Designing a minibinder against a bacterial PIN family toxin

The target is a putative PIN family toxin component of a bacterial toxin-antitoxin system.

Target sequence: MQGTEVKRIVLDTNVTVSAFFWNGNSRKIYELAKRNKIKILYSKEIEAELIRVLSYKKFGLSPHEIIPLVNDFRKTATLINIKSKIHIIKEDPTDNIFIECAINGKAKYIISGDHHLLEQKNFQGIDILKPKDFLEF

Starting binder sequence: MSELLDLIYTFLEVNLNEFRKRMARASEEERRRLRREQQKEFRRYGKEFAKLFKGDEEGLKILEEIVEEFLKEIEEVQ

Modelled complex:
């Protein structure tokens, strides 16, 4: 990761969740943001989706364990106000929230493992990459 | 509202919306059970969140008011 400017990126929800629970590529990206080497962007819609996913029974999290994780995300990432709604992905409209945030926040990258997002490859100059591919820059 | 109370409000709002989705798919008999269970869960959320406000009487009062607001909304979901 050797740019002259701080890269602005959006994480899909499963990348963020993976960063919380596993020592892998998603966590490496999240740690870069904590050190101000990159800038992770989010919207209120992305935050709501994160809360919804963290509430799944499979994670076994109590509400008092979820709040600190989302608070850490709020402190690590930058809130973007969404002025323009986007309807691009027909199969999963929820995935549009990441593209909306990236456009409104002028992100260069969306980091995702989601098939529907990755099939876009590039949208309006925004590259859609897996965590591993982003880290190999 | 403090950033912690705002985040708790957001948490409760997300969970209320998920409850609304379950109610929309439920039979009339199931709706009564789901409503009771959701109110019980939101009361439990309130007790768990209170742990985050040790020594903060003003925050605890606001938290209680927020939880009561959502309990009322749960009762009103059809």
């Amino acid at each position: 990761m050797q740019g002259t400017e701080v890269k602005r990126i959006v994480l899909d929800t499963n990348v963020t969740v993976s960063a919380f629970f596993w020592n892998g590529n998603s966590r490496k990206i999240y740690e870069l943001a904590k050190r101000n080497k990159i800038k992770i962007l989010y919207s209120k819609e992305i935050e709501a989706e994160l809360i919804r996913v963290l509430s799944y029974k499979k994670f076994g999290l109590s509400p008092h364990e979820i709040i600190p994780l989302v608070n850490d995300f709020r402190k690590t990432a930058t809130l973007i106000n969404i002025k323009s709604k986007i309807h691009i992905i027909k199969e999963d409209p929820t995935d549009n929230i990441f593209i909306e945030c990236a456009i409104n926040g002028k992100a260069k990258y969306i980091i995702s493992g989601d098939h529907h997002l990755l099939e876009q490859k590039n949208f309006q100059g925004i590259d859609i990459l897996k965590p591993k591919d982003f880290l190999e820059f | 509202m403090s950033e912690l109370l705002d985040l708790i409000y957001t948490f409760l709002e997300v969970n209320l919306n998920e409850f609304r989705k379950r109610m929309a798919r439920a039979s009339e008999e199931e709706r009564r059970r789901l409503r009771r269970e959701q109110q019980k869960e939101f009361r439990r959320y309130g007790k768990e969140f209170a742990k985050l406000f040790k020594g903060d009487e003003e925050g605890l009062k606001i938290l209680e008011e927020i939880v009561e607001e959502f309990l009322k909304e749960i009762e009103e979901v059809q």

Every structure and every effect on binding described here comes from a computer model's prediction of the interface, and none was measured.

1. Q: What happens when the binder takes T10L in helix 1 and I74V in helix 3? A: The prediction is essentially unchanged, so the starting design remains the parent, the best design so far. T10 rests against the target's I51, and leucine keeps that contact while also reaching the target's E47. Binder position 74 has no lasting contact with the target as either isoleucine or valine.

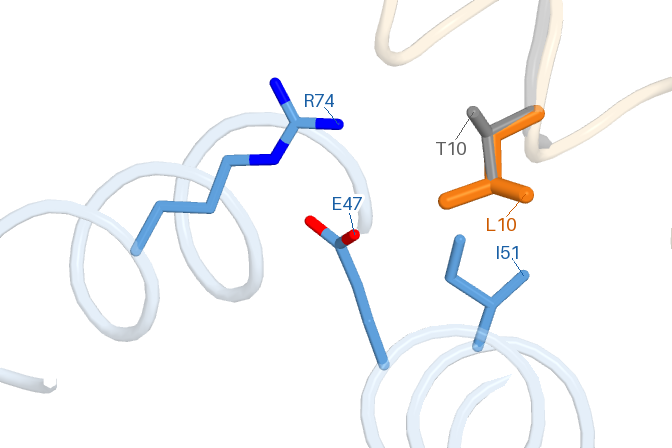
T10L beside target residues E47, I51 and R74, with the old side chain gray, the new one orange and the target's residues blue. These views use one predicted model apiece and draw its polar contacts as dashes; the description keeps to bonds found in a majority of the models.

2. Q: How does the binder fare with T10N in helix 1 and E48S in helix 2? A: The modelled interface improves, and this variant becomes the parent. N10 trades contact with the target's I51 for a hydrogen bond to E47. Like the glutamate before it, S48 touches the target's P63 and hydrogen-bonds to H64, but it also bonds to the H64 backbone. The binder's K51 and L52 now meet H64, while its F11 loses the target's I67. A short serine may let helix 2 settle closer, though the two mutations are not separated here.

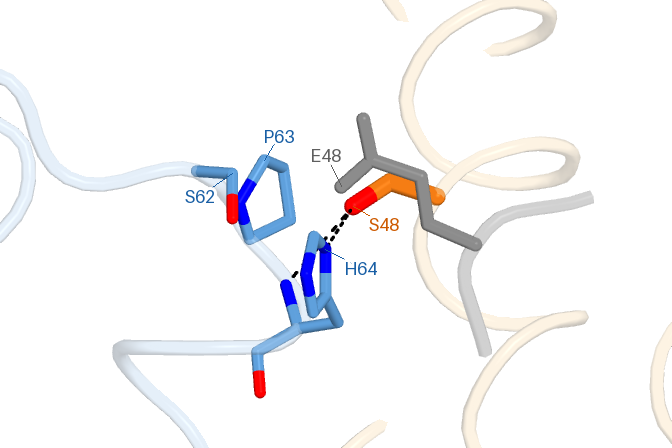
E48S with target residues S62, P63 and H64.

3. Q: What follows from L7H in binder helix 1 and L52I in helix 2? A: The variant comes out far behind in the prediction, with no reliable placement on the target. In the parent, L7 nestles among the target's I67, V70, N71 and R74, and L52 covers H64 and I67. A polar ring may suit the first site poorly, and isoleucine's early branch may misfit the second. Either could be responsible.

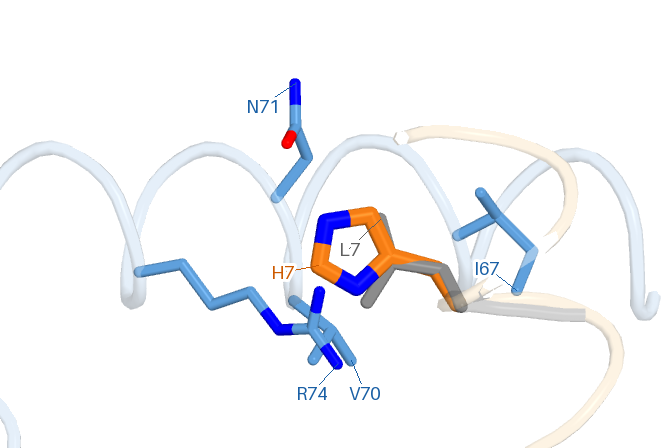
L7H overlaid on the parent's pose, with target residues I67, V70, N71 and R74.

4. Q: What about L7D and F11A, a turn apart on binder helix 1? A: The modelled interface deteriorates severely, and no dependable pose emerges. Aspartate puts a charge where L7 meets the target's nonpolar I67 and V70, while alanine removes the ring that spans I51, P63 and I66. The target's nearby R74 could in principle pair with an aspartate, but there is no sign of that compensating.

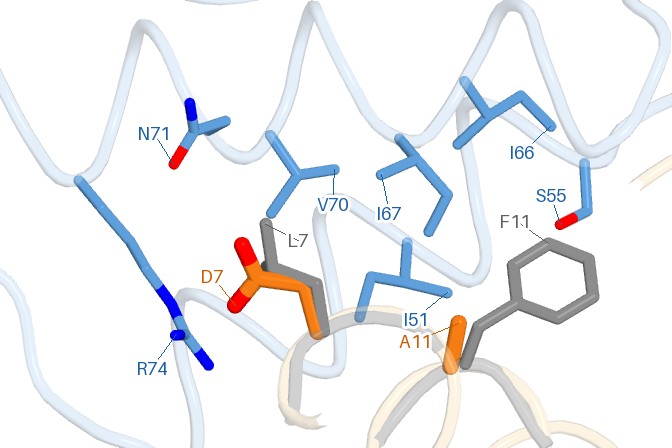
L7D and F11A overlaid on the parent's pose, with target residues I51, S55, I66, I67, V70, N71 and R74.

5. Q: How do F49H and L52V, both in binder helix 2, compare with the parent? A: Together they are far inferior by the score, and the model cannot settle on a complex. The parent's F49 lies against the target's P63 and I67, and L52 shares I67. Making one residue more polar and the other shorter plausibly disturbs this patch, but their separate costs are unknown.

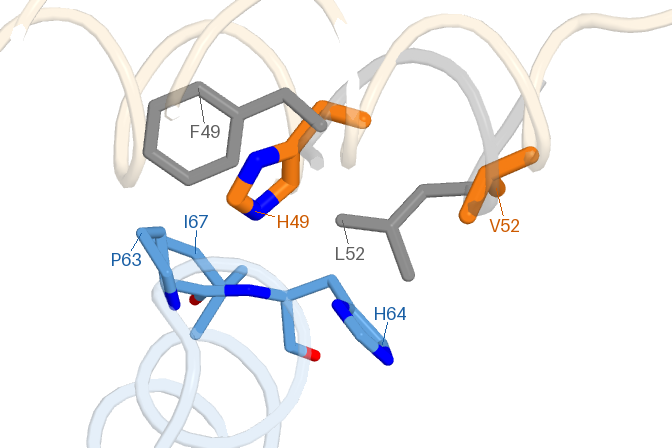
F49H and L52V overlaid on the parent's pose, with target residues P63, H64 and I67.

6. Q: What does Y45D do in binder helix 2? A: It sets the prediction far back, leaving the binder's position uncertain. Y45 leans on the target's P63, and aromatic rings often pair well with proline. Aspartate is short and charged, so it probably cannot replace that surface.

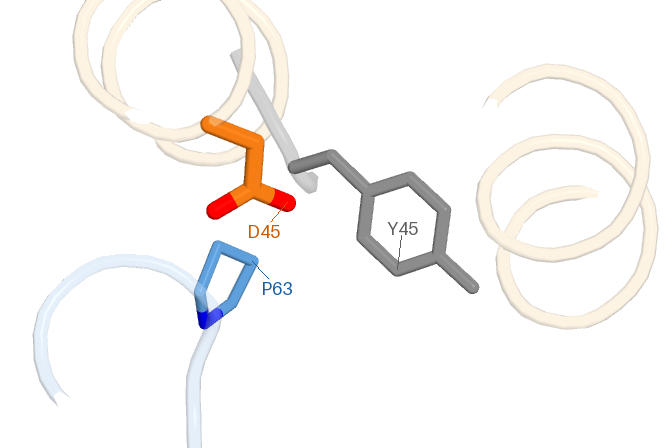
Y45D with target residue P63.

7. Q: Where does F49M, in binder helix 2, leave the design? A: It ends up far behind the parent, with no trustworthy pose. Methionine is hydrophobic and might seem a reasonable stand-in for phenylalanine against the target's P63 and I67. The contacts do not explain so large a drop.

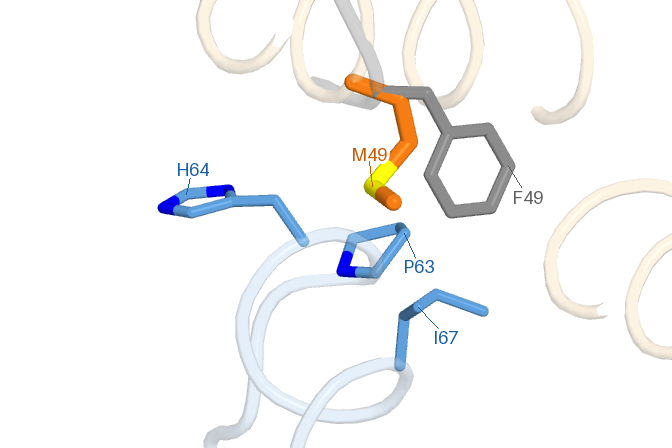
F49M overlaid on the parent's pose, with target residues P63, H64 and I67.

8. Q: What is the effect of F11S in binder helix 1 with K51Y in helix 2? A: The modelled interface deteriorates sharply, and the binder docks differently. S11 leaves the phenylalanine's site on the target's I51, P63 and I66, instead touching A48 and hydrogen-bonding to its backbone. Binder position 51 moves from the target's H64 to K57 and G60. These new contacts belong to a less favored arrangement, which either mutation may have prompted.

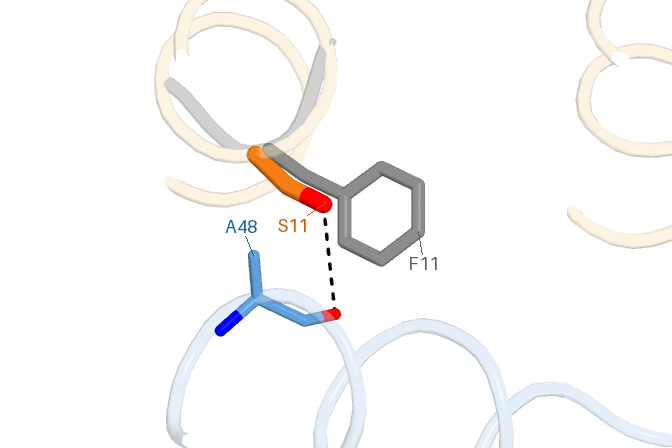
F11S with target residue A48, the old binder laid onto the new pose.

9. Q: How does F11M in binder helix 1 turn out? A: It is inferior by the score. M11 reaches the same target residues as F11, namely I51, P63 and I66. A flexible chain presumably fills this hydrophobic site less snugly than a broad, rigid ring.

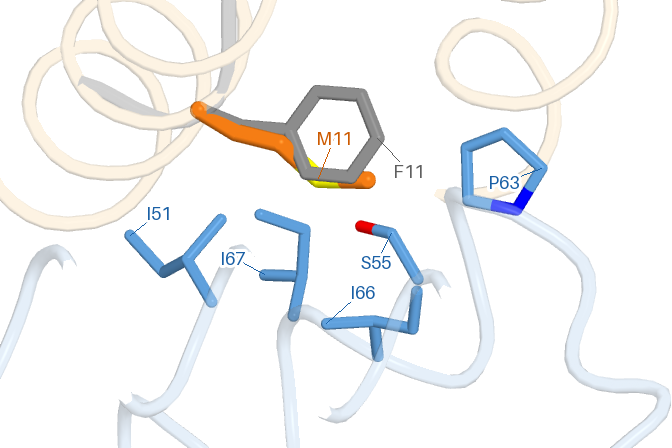
F11M with target residues I51, S55, P63, I66 and I67.

10. Q: What comes of F11D and E18D in binder helix 1? A: The pair falls far behind in the prediction and yields no credible pose. D11 brings a charge to the target's nonpolar I51, P63 and I66, and D18 shortens the side chain that lies along the target's R52. The first looks the likelier cause, given the result with methionine, but it is not tested alone.

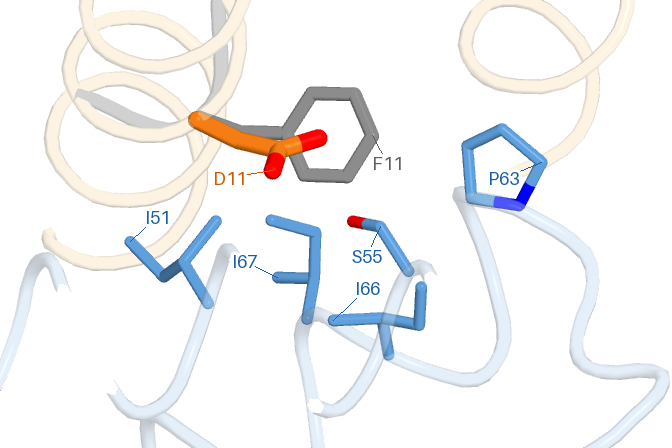
F11D overlaid on the parent's pose, with target residues I51, S55, P63, I66 and I67.

11. Q: What changes with L52A in binder helix 2? A: The modelled interface deteriorates. Leucine reaches the target's H64 and I67, whereas alanine holds on to neither. The binder's K51 also loses H64, and S48 loses P63 and its bond to the H64 backbone. Although F11 regains the target's I67, the leucine seems to help seat this whole stretch of helix 2.

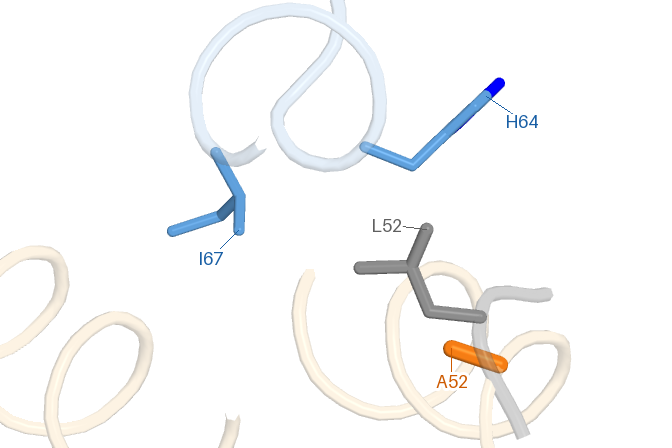
L52A with target residues H64 and I67.

12. Q: What does the model make of N10L in binder helix 1? A: The variant comes out ahead and is the new parent. L10 gives up the hydrogen bond to the target's E47 and rests against both E47 and I51. Covering nonpolar surface may be worth more here than a hydrogen bond that competes with water. Leucine brought no clear gain in variant 1, but there it replaced threonine and was accompanied by E48 and V74.

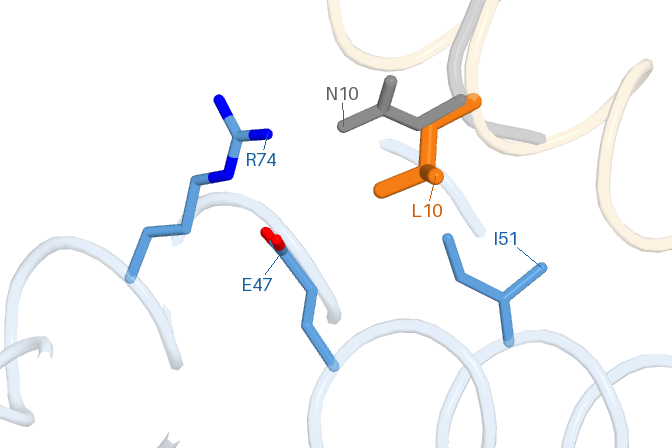
N10L with target residues E47, I51 and R74.

13. Q: How does the binder respond to E18Q in helix 1 and S48Q in helix 2? A: It becomes far inferior by the score. Q18 still touches the target's R52, though without a negative charge to complement it. Q48 keeps the target's P63 but loses both of serine's hydrogen bonds to H64, which the binder's F49 now touches. The lost bonds are the most visible change, yet the lost charge may matter too.

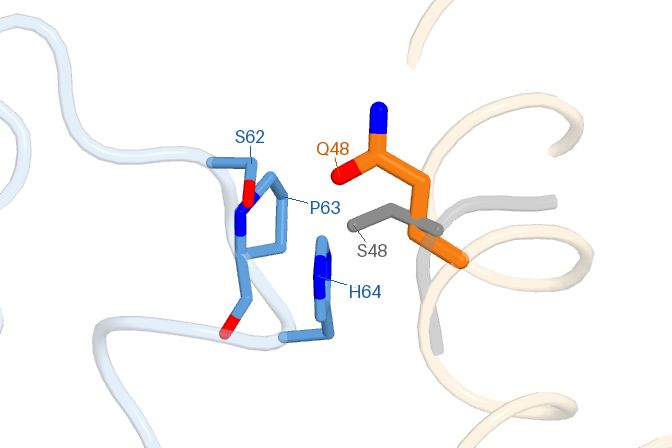
S48Q with target residues S62, P63 and H64.

14. Q: What does L52V in binder helix 2 do by itself? A: It comes out behind in the prediction. Valine only grazes the target's H64 and misses I67. The binder's K51 loses H64 as well, while F49 gains it. As with alanine, the side chain appears too short to bridge the two target residues.

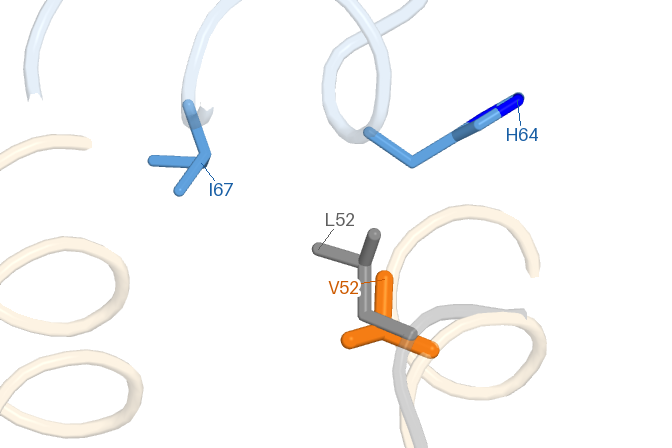
L52V with target residues H64 and I67.

15. Q: What results from L4I in binder helix 1 and F49A in helix 2? A: The modelled interface improves, and both mutations pass into the parent. I4 sits against the target's I67, which L4 hardly reached. A49 gives up I67 and only brushes P63, but the binder's F11 regains I67 and its N15 forms a hydrogen bond to the target's S55. Removing the ring may let helix 1 settle in, although neither mutation can be credited alone. Phenylalanine is evidently dispensable at 49 in this setting, despite the earlier result with methionine.

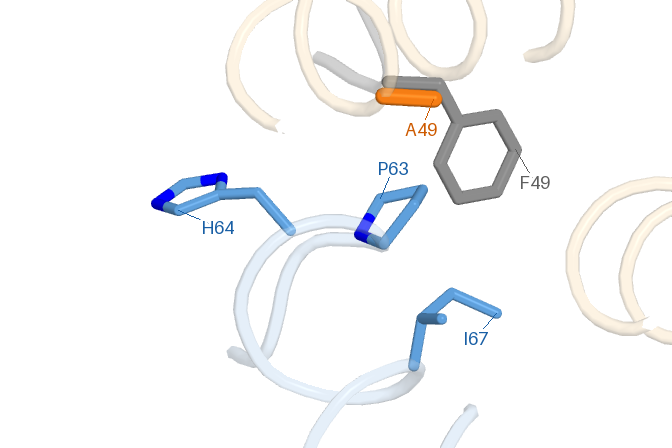
F49A with target residues P63, H64 and I67.

16. Q: Where does L10I in binder helix 1 rank? A: It is level with the parent in the prediction, and leucine stays. I10 keeps the target's I51 and lets go of E47, while the binder's L52 picks up the target's P68. This suggests that contact with E47 is optional.

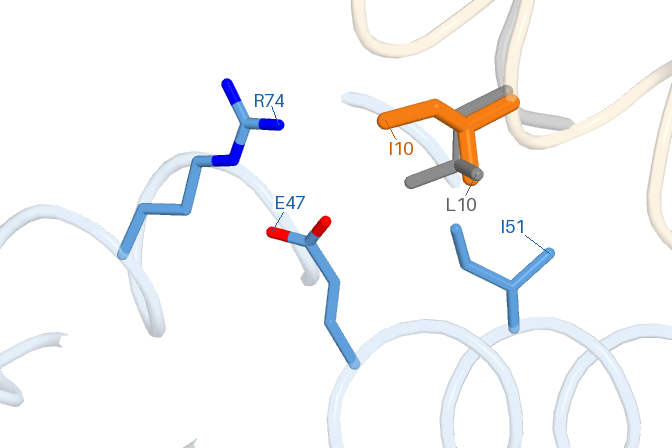
L10I with target residues E47, I51 and R74.

17. Q: What is the outcome of Y45T in binder helix 2? A: The variant is inferior by the score. Threonine still touches the target's P63, but the hydrogen bond from the binder's N15 to the target's S55 disappears. Together with the aspartate result, this suggests that tyrosine's broad ring supports the pose better than a small side chain does.

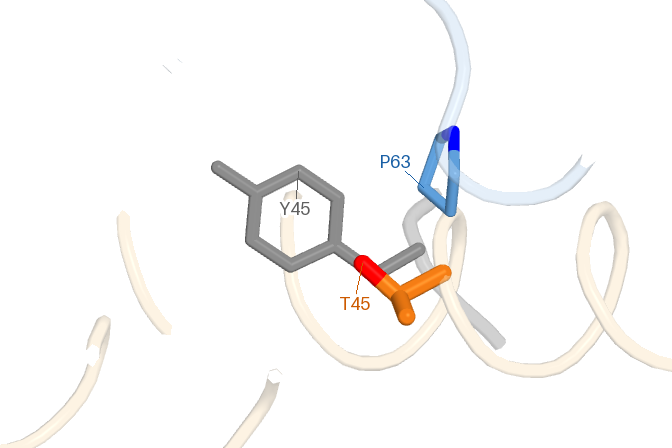
Y45T with target residue P63.

18. Q: How does L10W in binder helix 1 compare? A: The modelled interface deteriorates. Tryptophan keeps leucine's contacts with the target's E47 and I51, adds K44 and A48, and hydrogen-bonds to E47. The contacts alone do not account for the decline, though the bulky ring may fit awkwardly. Touching more of the target does not guarantee a better prediction.

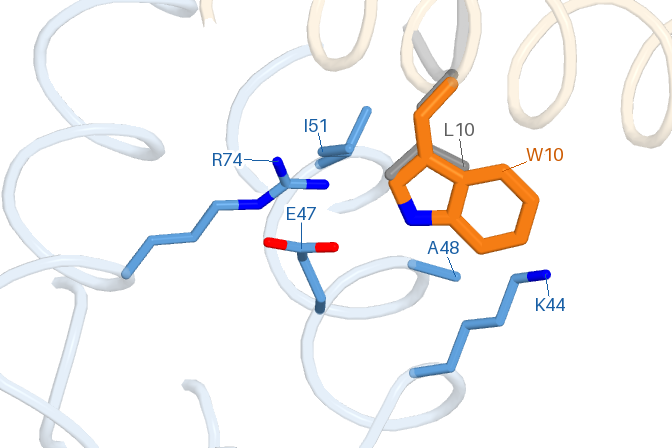
L10W with target residues K44, E47, A48, I51 and R74.

The best design is variant 15, which differs from the start by L4I, T10L, E48S and F49A. It comes out far ahead of the starting design, and its interface is predicted with confidence.

Final binder sequence: MSEILDLIYLFLEVNLNEFRKRMARASEEERRRLRREQQKEFRRYGKSAAKLFKGDEEGLKILEEIVEEFLKEIEEVQ

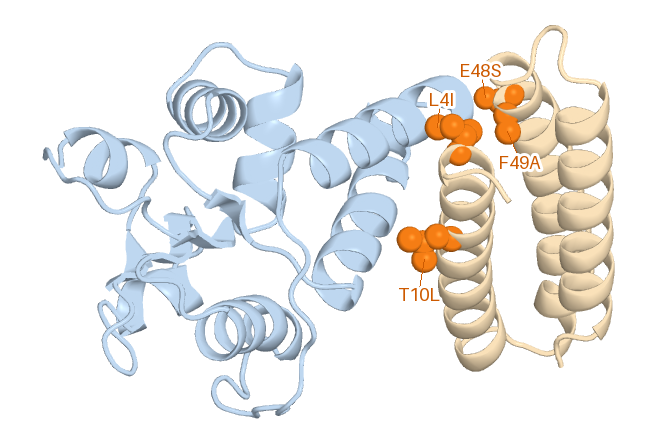
The final complex, with the target pale blue, the binder pale orange and the side chains that differ from the start as orange spheres.

The predictions favor hydrophobic cover from binder helix 1 across the target's helices. F11 spans the target's I51, P63, I66 and I67, L7 sits among I67, V70, N71 and R74, and I4 and I8 add to the cover on I67. Binder position 10 suits a medium-sized nonpolar side chain, leucine or isoleucine, against I51. Further along, the binder's V14 meets the target's A48, I51 and R52, N15 bonds to S55, and E18 lies against R52, though none of these three is tested alone.

On binder helix 2, the predictions favor tyrosine at 45 against the target's P63, serine at 48 bonding to H64 and its backbone, and leucine at 52 reaching H64 and I67. Position 49 can be alanine, at least alongside I4. They disfavor methionine at 11 or 49, tryptophan at 10, aspartate or threonine at 45, and shorter side chains at 52. Polar or charged residues at 7 and 11, and glutamine at 48, also look best avoided, although each was tried only with a second mutation.